# A nanobody against the ribonuclease P protein component

A surface that mixes positive charge with exposed hydrophobic side chains poses a double problem: a binder must cover the nonpolar patches without stranding the arginines and lysines around them. The target here, the ribonuclease P protein component from an Opitutae bacterium, presented such a surface to a nanobody. All structures and changes in binding below were computed, and none was checked by measurement.

Target sequence: MKHASPSLKLANQCFPQDSRLRKSYEFLAVRKNGRSLKTNLFWLQLMKDPESDWPAKIGIIASRRFGGAVARNRAKRRMREVFRRNKSLFPAGASMVVLPRRGMLKASFSSLENHFVDAVEKLSS

Starting nanobody: QVQLQESGGGSVQAGGSLTLSCAASGYTENILIMGWFRQAPGKENEGVAAIIVSSGSITYADSVKGRFTISRDNAKDTVYLRMNSLKPEDTAIYYCASLDLDEEREGLDSYWGQGTQVTVSS

A model of the two together, with the target as the first chain:
Amino acid sequence: MKHASPSLKLANQCFPQDSRLRKSYEFLAVRKNGRSLKTNLFWLQLMKDPESDWPAKIGIIASRRFGGAVARNRAKRRMREVFRRNKSLFPAGASMVVLPRRGMLKASFSSLENHFVDAVEKLSS
Amino acid sequence: QVQLQESGGGSVQAGGSLTLSCAASGYTENILIMGWFRQAPGKENEGVAAIIVSSGSITYADSVKGRFTISRDNAKDTVYLRMNSLKPEDTAIYYCASLDLDEEREGLDSYWGQGTQVTVSS
Repeated sequence: MKHASPSLKLANQCFPQDSRLRKSYEFLAVRKNGRSLKTNLFWLQLMKDPESDWPAKIGIIASRRFGGAVARNRAKRRMREVFRRNKSLFPAGASMVVLPRRGMLKASFSSLENHFVDAVEKLSS
Repeated sequence: QVQLQESGGGSVQAGGSLTLSCAASGYTENILIMGWFRQAPGKENEGVAAIIVSSGSITYADSVKGRFTISRDNAKDTVYLRMNSLKPEDTAIYYCASLDLDEEREGLDSYWGQGTQVTVSS
């Protein structure tokens, strides 16, 4: 028997109405063929399901290397706000996983927002 | 790059308990999430429970809350699923899965175990 990835259908079948990846097991359905980009502020992976027209979703994973609980929670709050403000710019069917990096701690909100939107545009084209 | 091995499946009567385990081996330093999925006969895979390694944050599917407990051995790359108050509808193949950062490929990968059967008879 070989290792197998779950289908994106499984993640879509748990389809919540909000645009946020909420359940940790939804992150586990991320497909290997997603595209990624690393900046000083974050690591971003974007995967599109071509069969899905659901709104884009974001999940934020703050690693042990990033910082303590306060820093990790702040990073999640900032990324959720960036996502919320820019929902109309993100491709339908996209699942985005963000890993904050230390540079995010010092970044202004506008810088973070601009870097994220630019990264999504690059990975979507 | 990561291999996952499930164990602990079997047959029990309704109301019984089982504990599944999943040992991760290989390049485990960048495991971000570990968790469990299940596939019942004639149904699609569904998520059951997962734990985020860095924070210890745990999530459960609504259908198992209060009955199942996921835990992780901090000294080993092993997660457990303690299943109590089992019902016939919990009958399924249970799969362990991980989400990993591949720093060299600069991407996220998921890995899945072979699956272990849980059968709950009424």

Residues are numbered sequentially along each chain, not by an antibody scheme. All substitutions were in the binder, and each mutant was made from the best design so far and compared with it.

## CDR3 and CDR1 at the target's strands and helices

Leu108Trp, in CDR3, was predicted to weaken binding. The leucine had rested against the target's Gln45, Val97 and Leu99, with a backbone hydrogen bond to Gln45. The mutant could not be placed reliably, perhaps because an indole was too bulky for this spot.

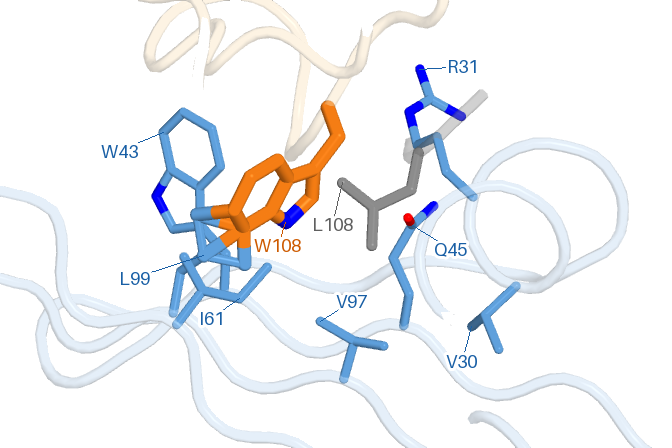
Leu108Trp near the target's Trp43, Gln45, Val97 and Leu99, with the old side chain in gray, the new one in orange and the target in blue. Throughout, dashed lines are the polar contacts of just the one model drawn; a bond that most other predictions lack is treated as absent in the text.

Glu103Val, also in CDR3, scored about level with the starting design, which was kept. A salt bridge to the target's Arg65 disappeared, and valine found no lasting partner. That ion pair apparently contributed little.

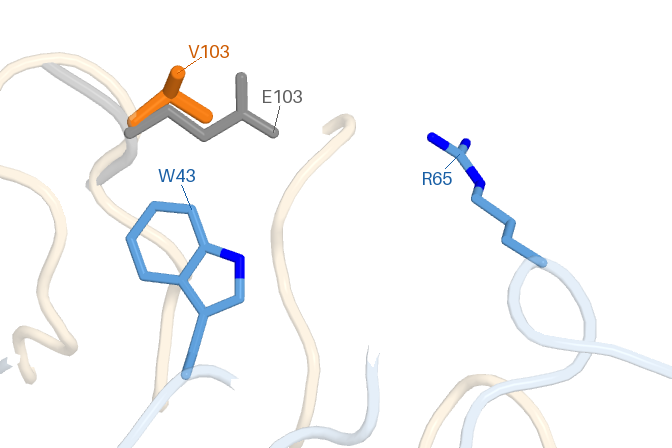
Glu103Val with the target's Trp43 and Arg65.

Gly35Pro, in CDR1, underperformed in silico. The glycine had only grazed the target's Leu28, and no dependable binding mode emerged with proline. Proline restricts the backbone and lacks an amide hydrogen, so it may have disturbed the nanobody's own fold.

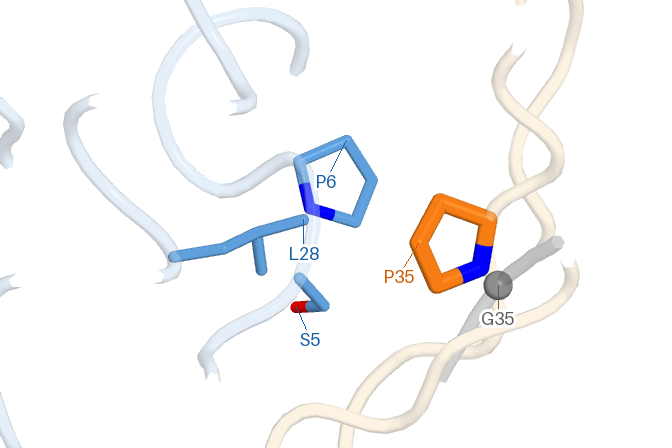
Gly35Pro with the target's Ser5, Pro6 and Leu28.

Glu106Asp, in CDR3, was computed to be roughly neutral and was not retained. Aspartate preserved the backbone hydrogen bond to the target's Ser36 and the contact with Trp43, and added a salt bridge to Lys38. The binder's Ser110 lost its hydrogen bond to the backbone of target Val30, possibly offsetting the gain.

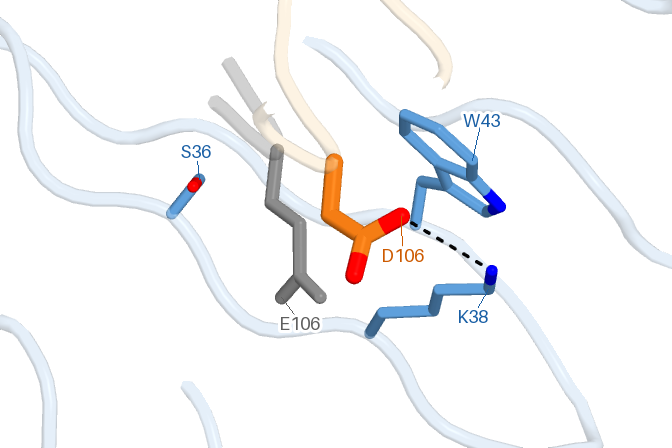
Glu106Asp with the target's Ser36, Lys38 and Trp43.

Together, Asn30Asp in CDR1 and Glu103Asp and Gly107Thr in CDR3 were predicted to strengthen binding, and this mutant became the best design so far. Position 30 turned its hydrogen bond with the target's Arg65 into a salt bridge, while position 103 left that arginine and only brushed Lys38 and Trp43. Thr107, like the glycine before it, hardly met the target.

The binder also shifted: its Leu108 reached the target's Trp43, and its backbone hydrogen bonds to the target's Ser36 and Gln45 were lost. An acid in CDR1 plausibly suited this basic edge, but no substitution could be credited alone.

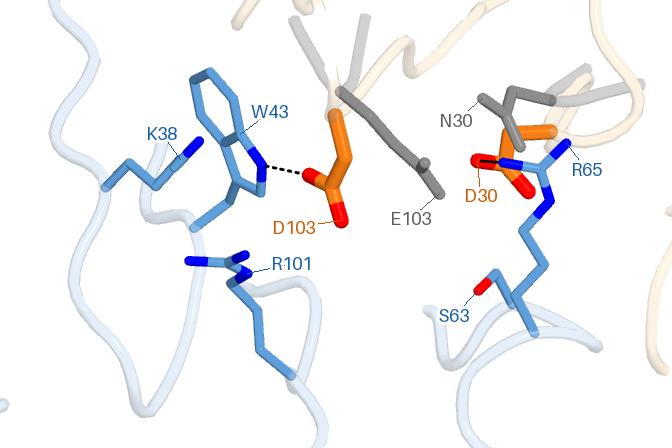
Glu103Asp and Asn30Asp with the target's Lys38, Trp43 and Arg65, the old binder laid onto the new pose.

## CDR2 and CDR3 around the target's Ser24 to Lys32

Leu99Phe, in CDR3, scored below the best design so far. The binder's leucine had leaned on the target's Val30, whereas the mutant's placement was uncertain. A rigid aromatic ring may have fitted less well than the smaller aliphatic chain.

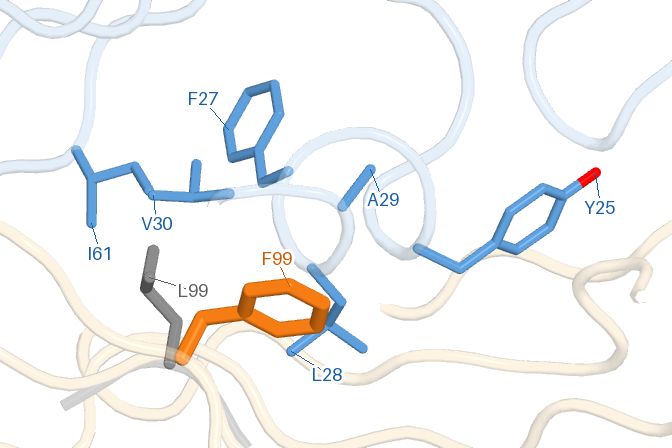
Leu99Phe, laid onto the earlier pose, with the target's Phe27, Leu28 and Val30.

Ala50Leu, in CDR2, was computed to be strongly unfavorable. Alanine had sat against the target's Ser24 and Tyr25, its backbone hydrogen-bonded to Ser24. With leucine there was no credible model of the complex, suggesting that such a close approach left no room for a larger group.

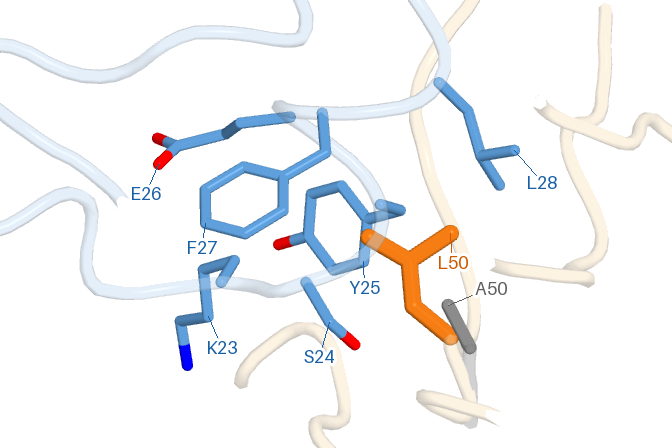
Ala50Leu, laid onto the earlier pose, with the target's Ser24, Tyr25 and Leu28.

The CDR3 mutant carrying Asp103Asn, Leu108Ile and Asp109Tyr underperformed in silico. Asp103 had been peripheral, Leu108 had touched the target's Trp43 and Leu99, and Asp109 had lain against its Lys32. No binding mode could be trusted afterwards. Removing acids beside a basic surface may have hurt, as may isoleucine's different branching, but the effects were not separable.

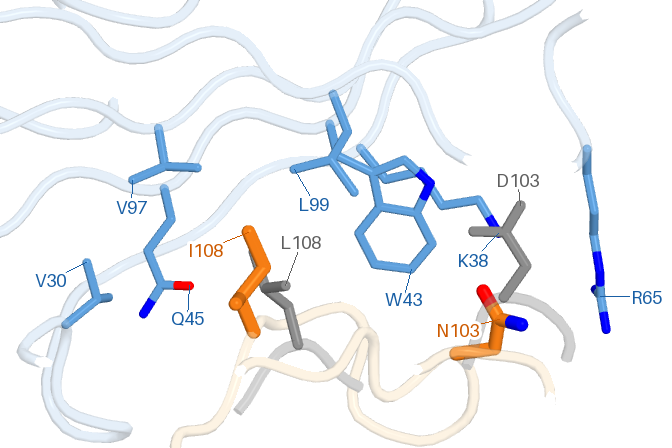
Leu108Ile and Asp103Asn with the target's Lys38, Trp43 and Leu99.

Ala50Gly scored above the best design so far and replaced it. Glycine gave up the packing on the target's Ser24 and Tyr25 but kept the backbone hydrogen bond to Ser24. Elsewhere, the binder's Glu29 gained a salt bridge to target Arg65, and its Trp112 met target Leu28. Together with the leucine result, this suggested that even a methyl group slightly crowded the helix.

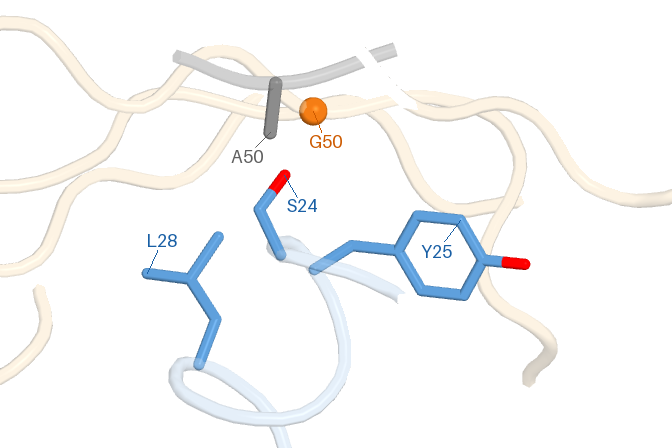
Ala50Gly with the target's Ser24, Tyr25 and Leu28.

Combining Ile33Thr in CDR1 with Gly50Ser and Ser54Ala in CDR2 was predicted to weaken binding greatly. Ile33 had covered the target's Phe27, Leu28 and Ile61, Gly50 had bonded to its Ser24, and Ser54 had touched its Arg64. The mutant had no well-defined position. A hydroxyl on the hydrophobic patch and renewed bulk at position 50 were both plausible causes, though neither was tested alone.

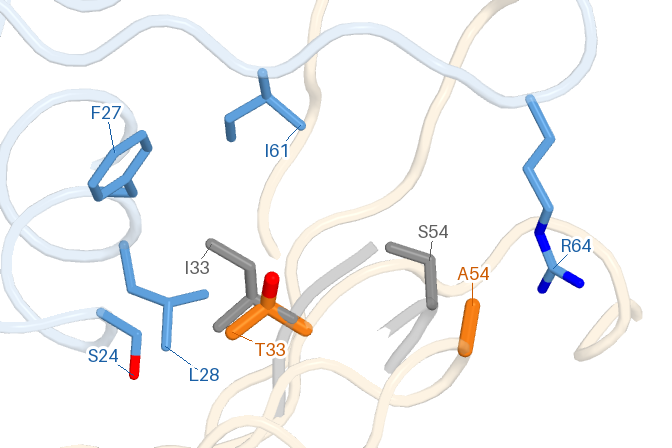
Ile33Thr and Ser54Ala, laid onto the earlier pose, with the target's Phe27, Leu28, Ile61 and Arg64.

## The basic rim: the target's Arg31, Lys38, Arg64 and Arg65

Asp109Ser, in CDR3, was computed to be unfavorable. By this stage the aspartate formed a salt bridge with the target's Arg31, and serine made no stable contact in its place. The binder's Glu106 also lost its salt bridge to target Lys38. New contacts, including one between binder Leu99 and target Phe27, apparently did not make up for the missing charge.

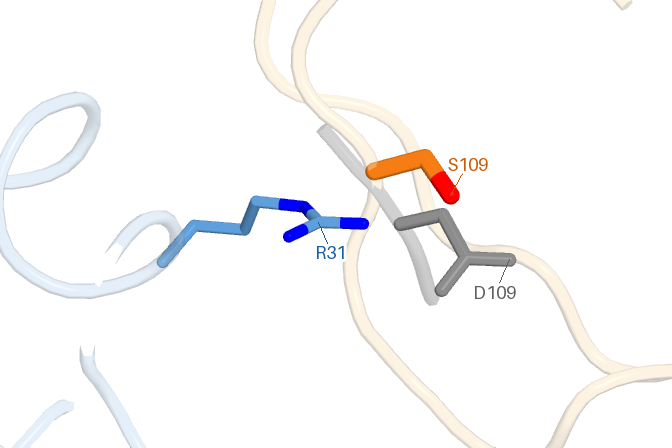
Asp109Ser with the target's Arg31.

A mutant with Gly50Tyr in CDR2 and Leu101Phe and Glu106Leu in CDR3 scored far below the best design so far. Gly50 had bonded to the target's Ser24, Leu101 had skimmed its Trp43 and Ser63, and Glu106 had paired with its Lys38. No convincing complex resulted. Tyrosine at the seemingly cramped position 50 was a suspect, but the lost acid or the added phenyl ring could also have mattered.

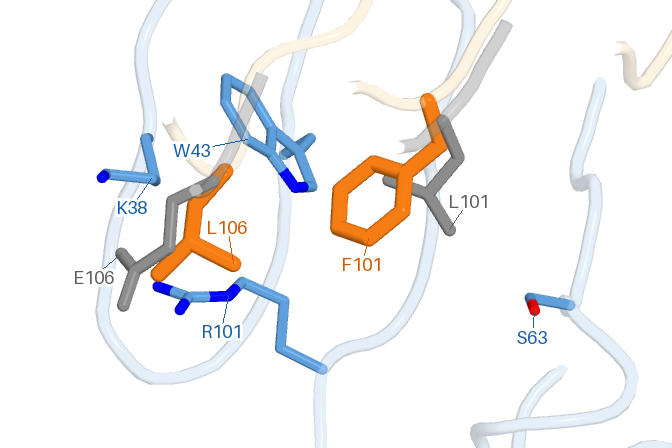
Glu106Leu and Leu101Phe, laid onto the earlier pose, with the target's Lys38, Trp43 and Ser63.

Asp30Glu, in CDR1, outperformed the best design so far by a wide margin in silico and was carried forward. Position 30 traded its salt bridge with the target's Arg65 for hydrogen bonds to Ser63 and the backbone of Arg64. The extra methylene probably brought these partners within reach, while the binder's Glu29 still paired with target Arg65. In CDR3, Leu101 gained contact with the target's Leu99, and Leu108 recovered its backbone hydrogen bond to target Gln45.

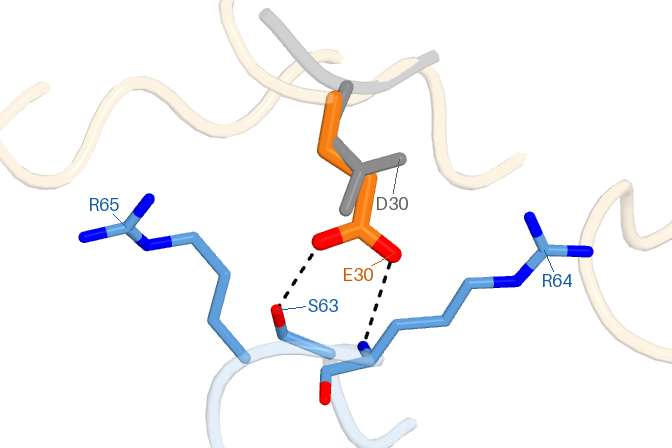
Asp30Glu with the target's Ser63, Arg64 and Arg65.

## CDR2 and the base of CDR3

Val53Thr and Ser54Met in CDR2, joined by Ala97Leu in CDR3, were computed to be highly unfavorable. Val53 had scarcely reached the target's Arg64, Ser54 had rested on that arginine and bonded to it through its own backbone, and Ala97 had abutted target Leu28. The mutant's position was unresolved. Larger side chains at 54 or 97 may have clashed, but the cause was not isolated.

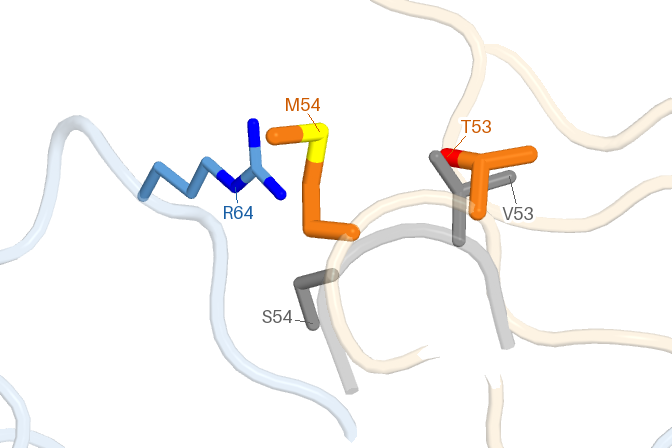
Ser54Met and Val53Thr, laid onto the earlier pose, with the target's Arg64.

Thr59Trp, in CDR2, was predicted to weaken binding sharply. Threonine had touched the target's Lys23 and hydrogen-bonded to both the side chain and backbone of Ser24. Tryptophan instead lay against the target's Arg22 and Tyr25, and the binder moved, separating its Glu30 from target Ser63 and its Ile33 from target Leu28. The added nonpolar surface seemed a poor exchange for a small polar anchor.

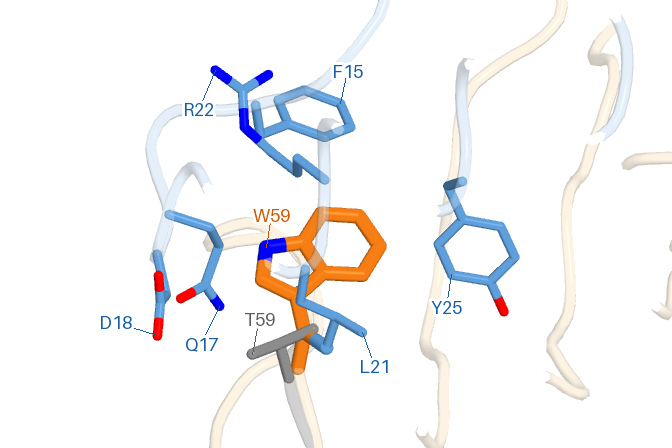
Thr59Trp with the target's Arg22 and Tyr25, the old binder laid onto the new pose.

## What the target wants from a binder

The best design overall carried Asn30Glu, Ala50Gly, Glu103Asp and Gly107Thr. It scored far above the starting nanobody, and its interface was modelled with confidence.

Final nanobody: QVQLQESGGGSVQAGGSLTLSCAASGYTEEILIMGWFRQAPGKENEGVAGIIVSSGSITYADSVKGRFTISRDNAKDTVYLRMNSLKPEDTAIYYCASLDLDDERETLDSYWGQGTQVTVSS

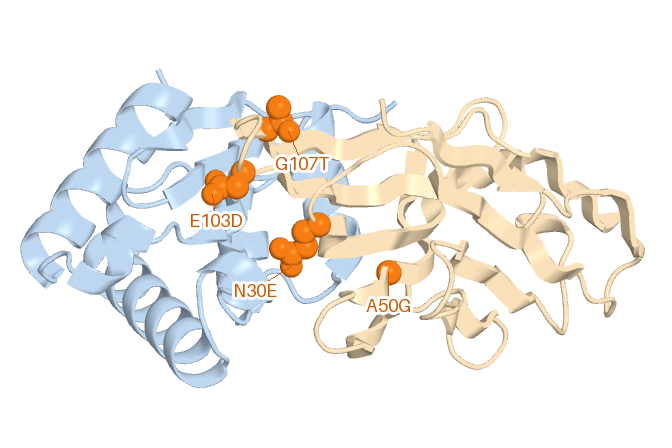
The final complex, with the target in pale blue, the binder in pale orange and side chains that differ from the start as orange spheres.

The predictions favored acids along the basic rim, with reach mattering as well as charge. Glutamate at binder position 30 spanned to the target's Ser63 and Arg64 backbone, and Asp109 paired with target Arg31. The binder's Glu29 and Glu106 met the target's Arg65 and Lys38, while position 103 appeared tolerant.

Beside the target's Ser24, the models preferred glycine at binder position 50 and a small hydrogen-bonding threonine at 59. At the binder's positions 99 and 108, leucine fared better than the aromatic replacements tried. Its Ile33, Phe37 and Ala97 covered the hydrophobic patch around target Leu28, although none was varied alone.

The predictions argued against added bulk at binder positions 50, 59, 99 and 108, proline at 35, and loss of the acid at 109.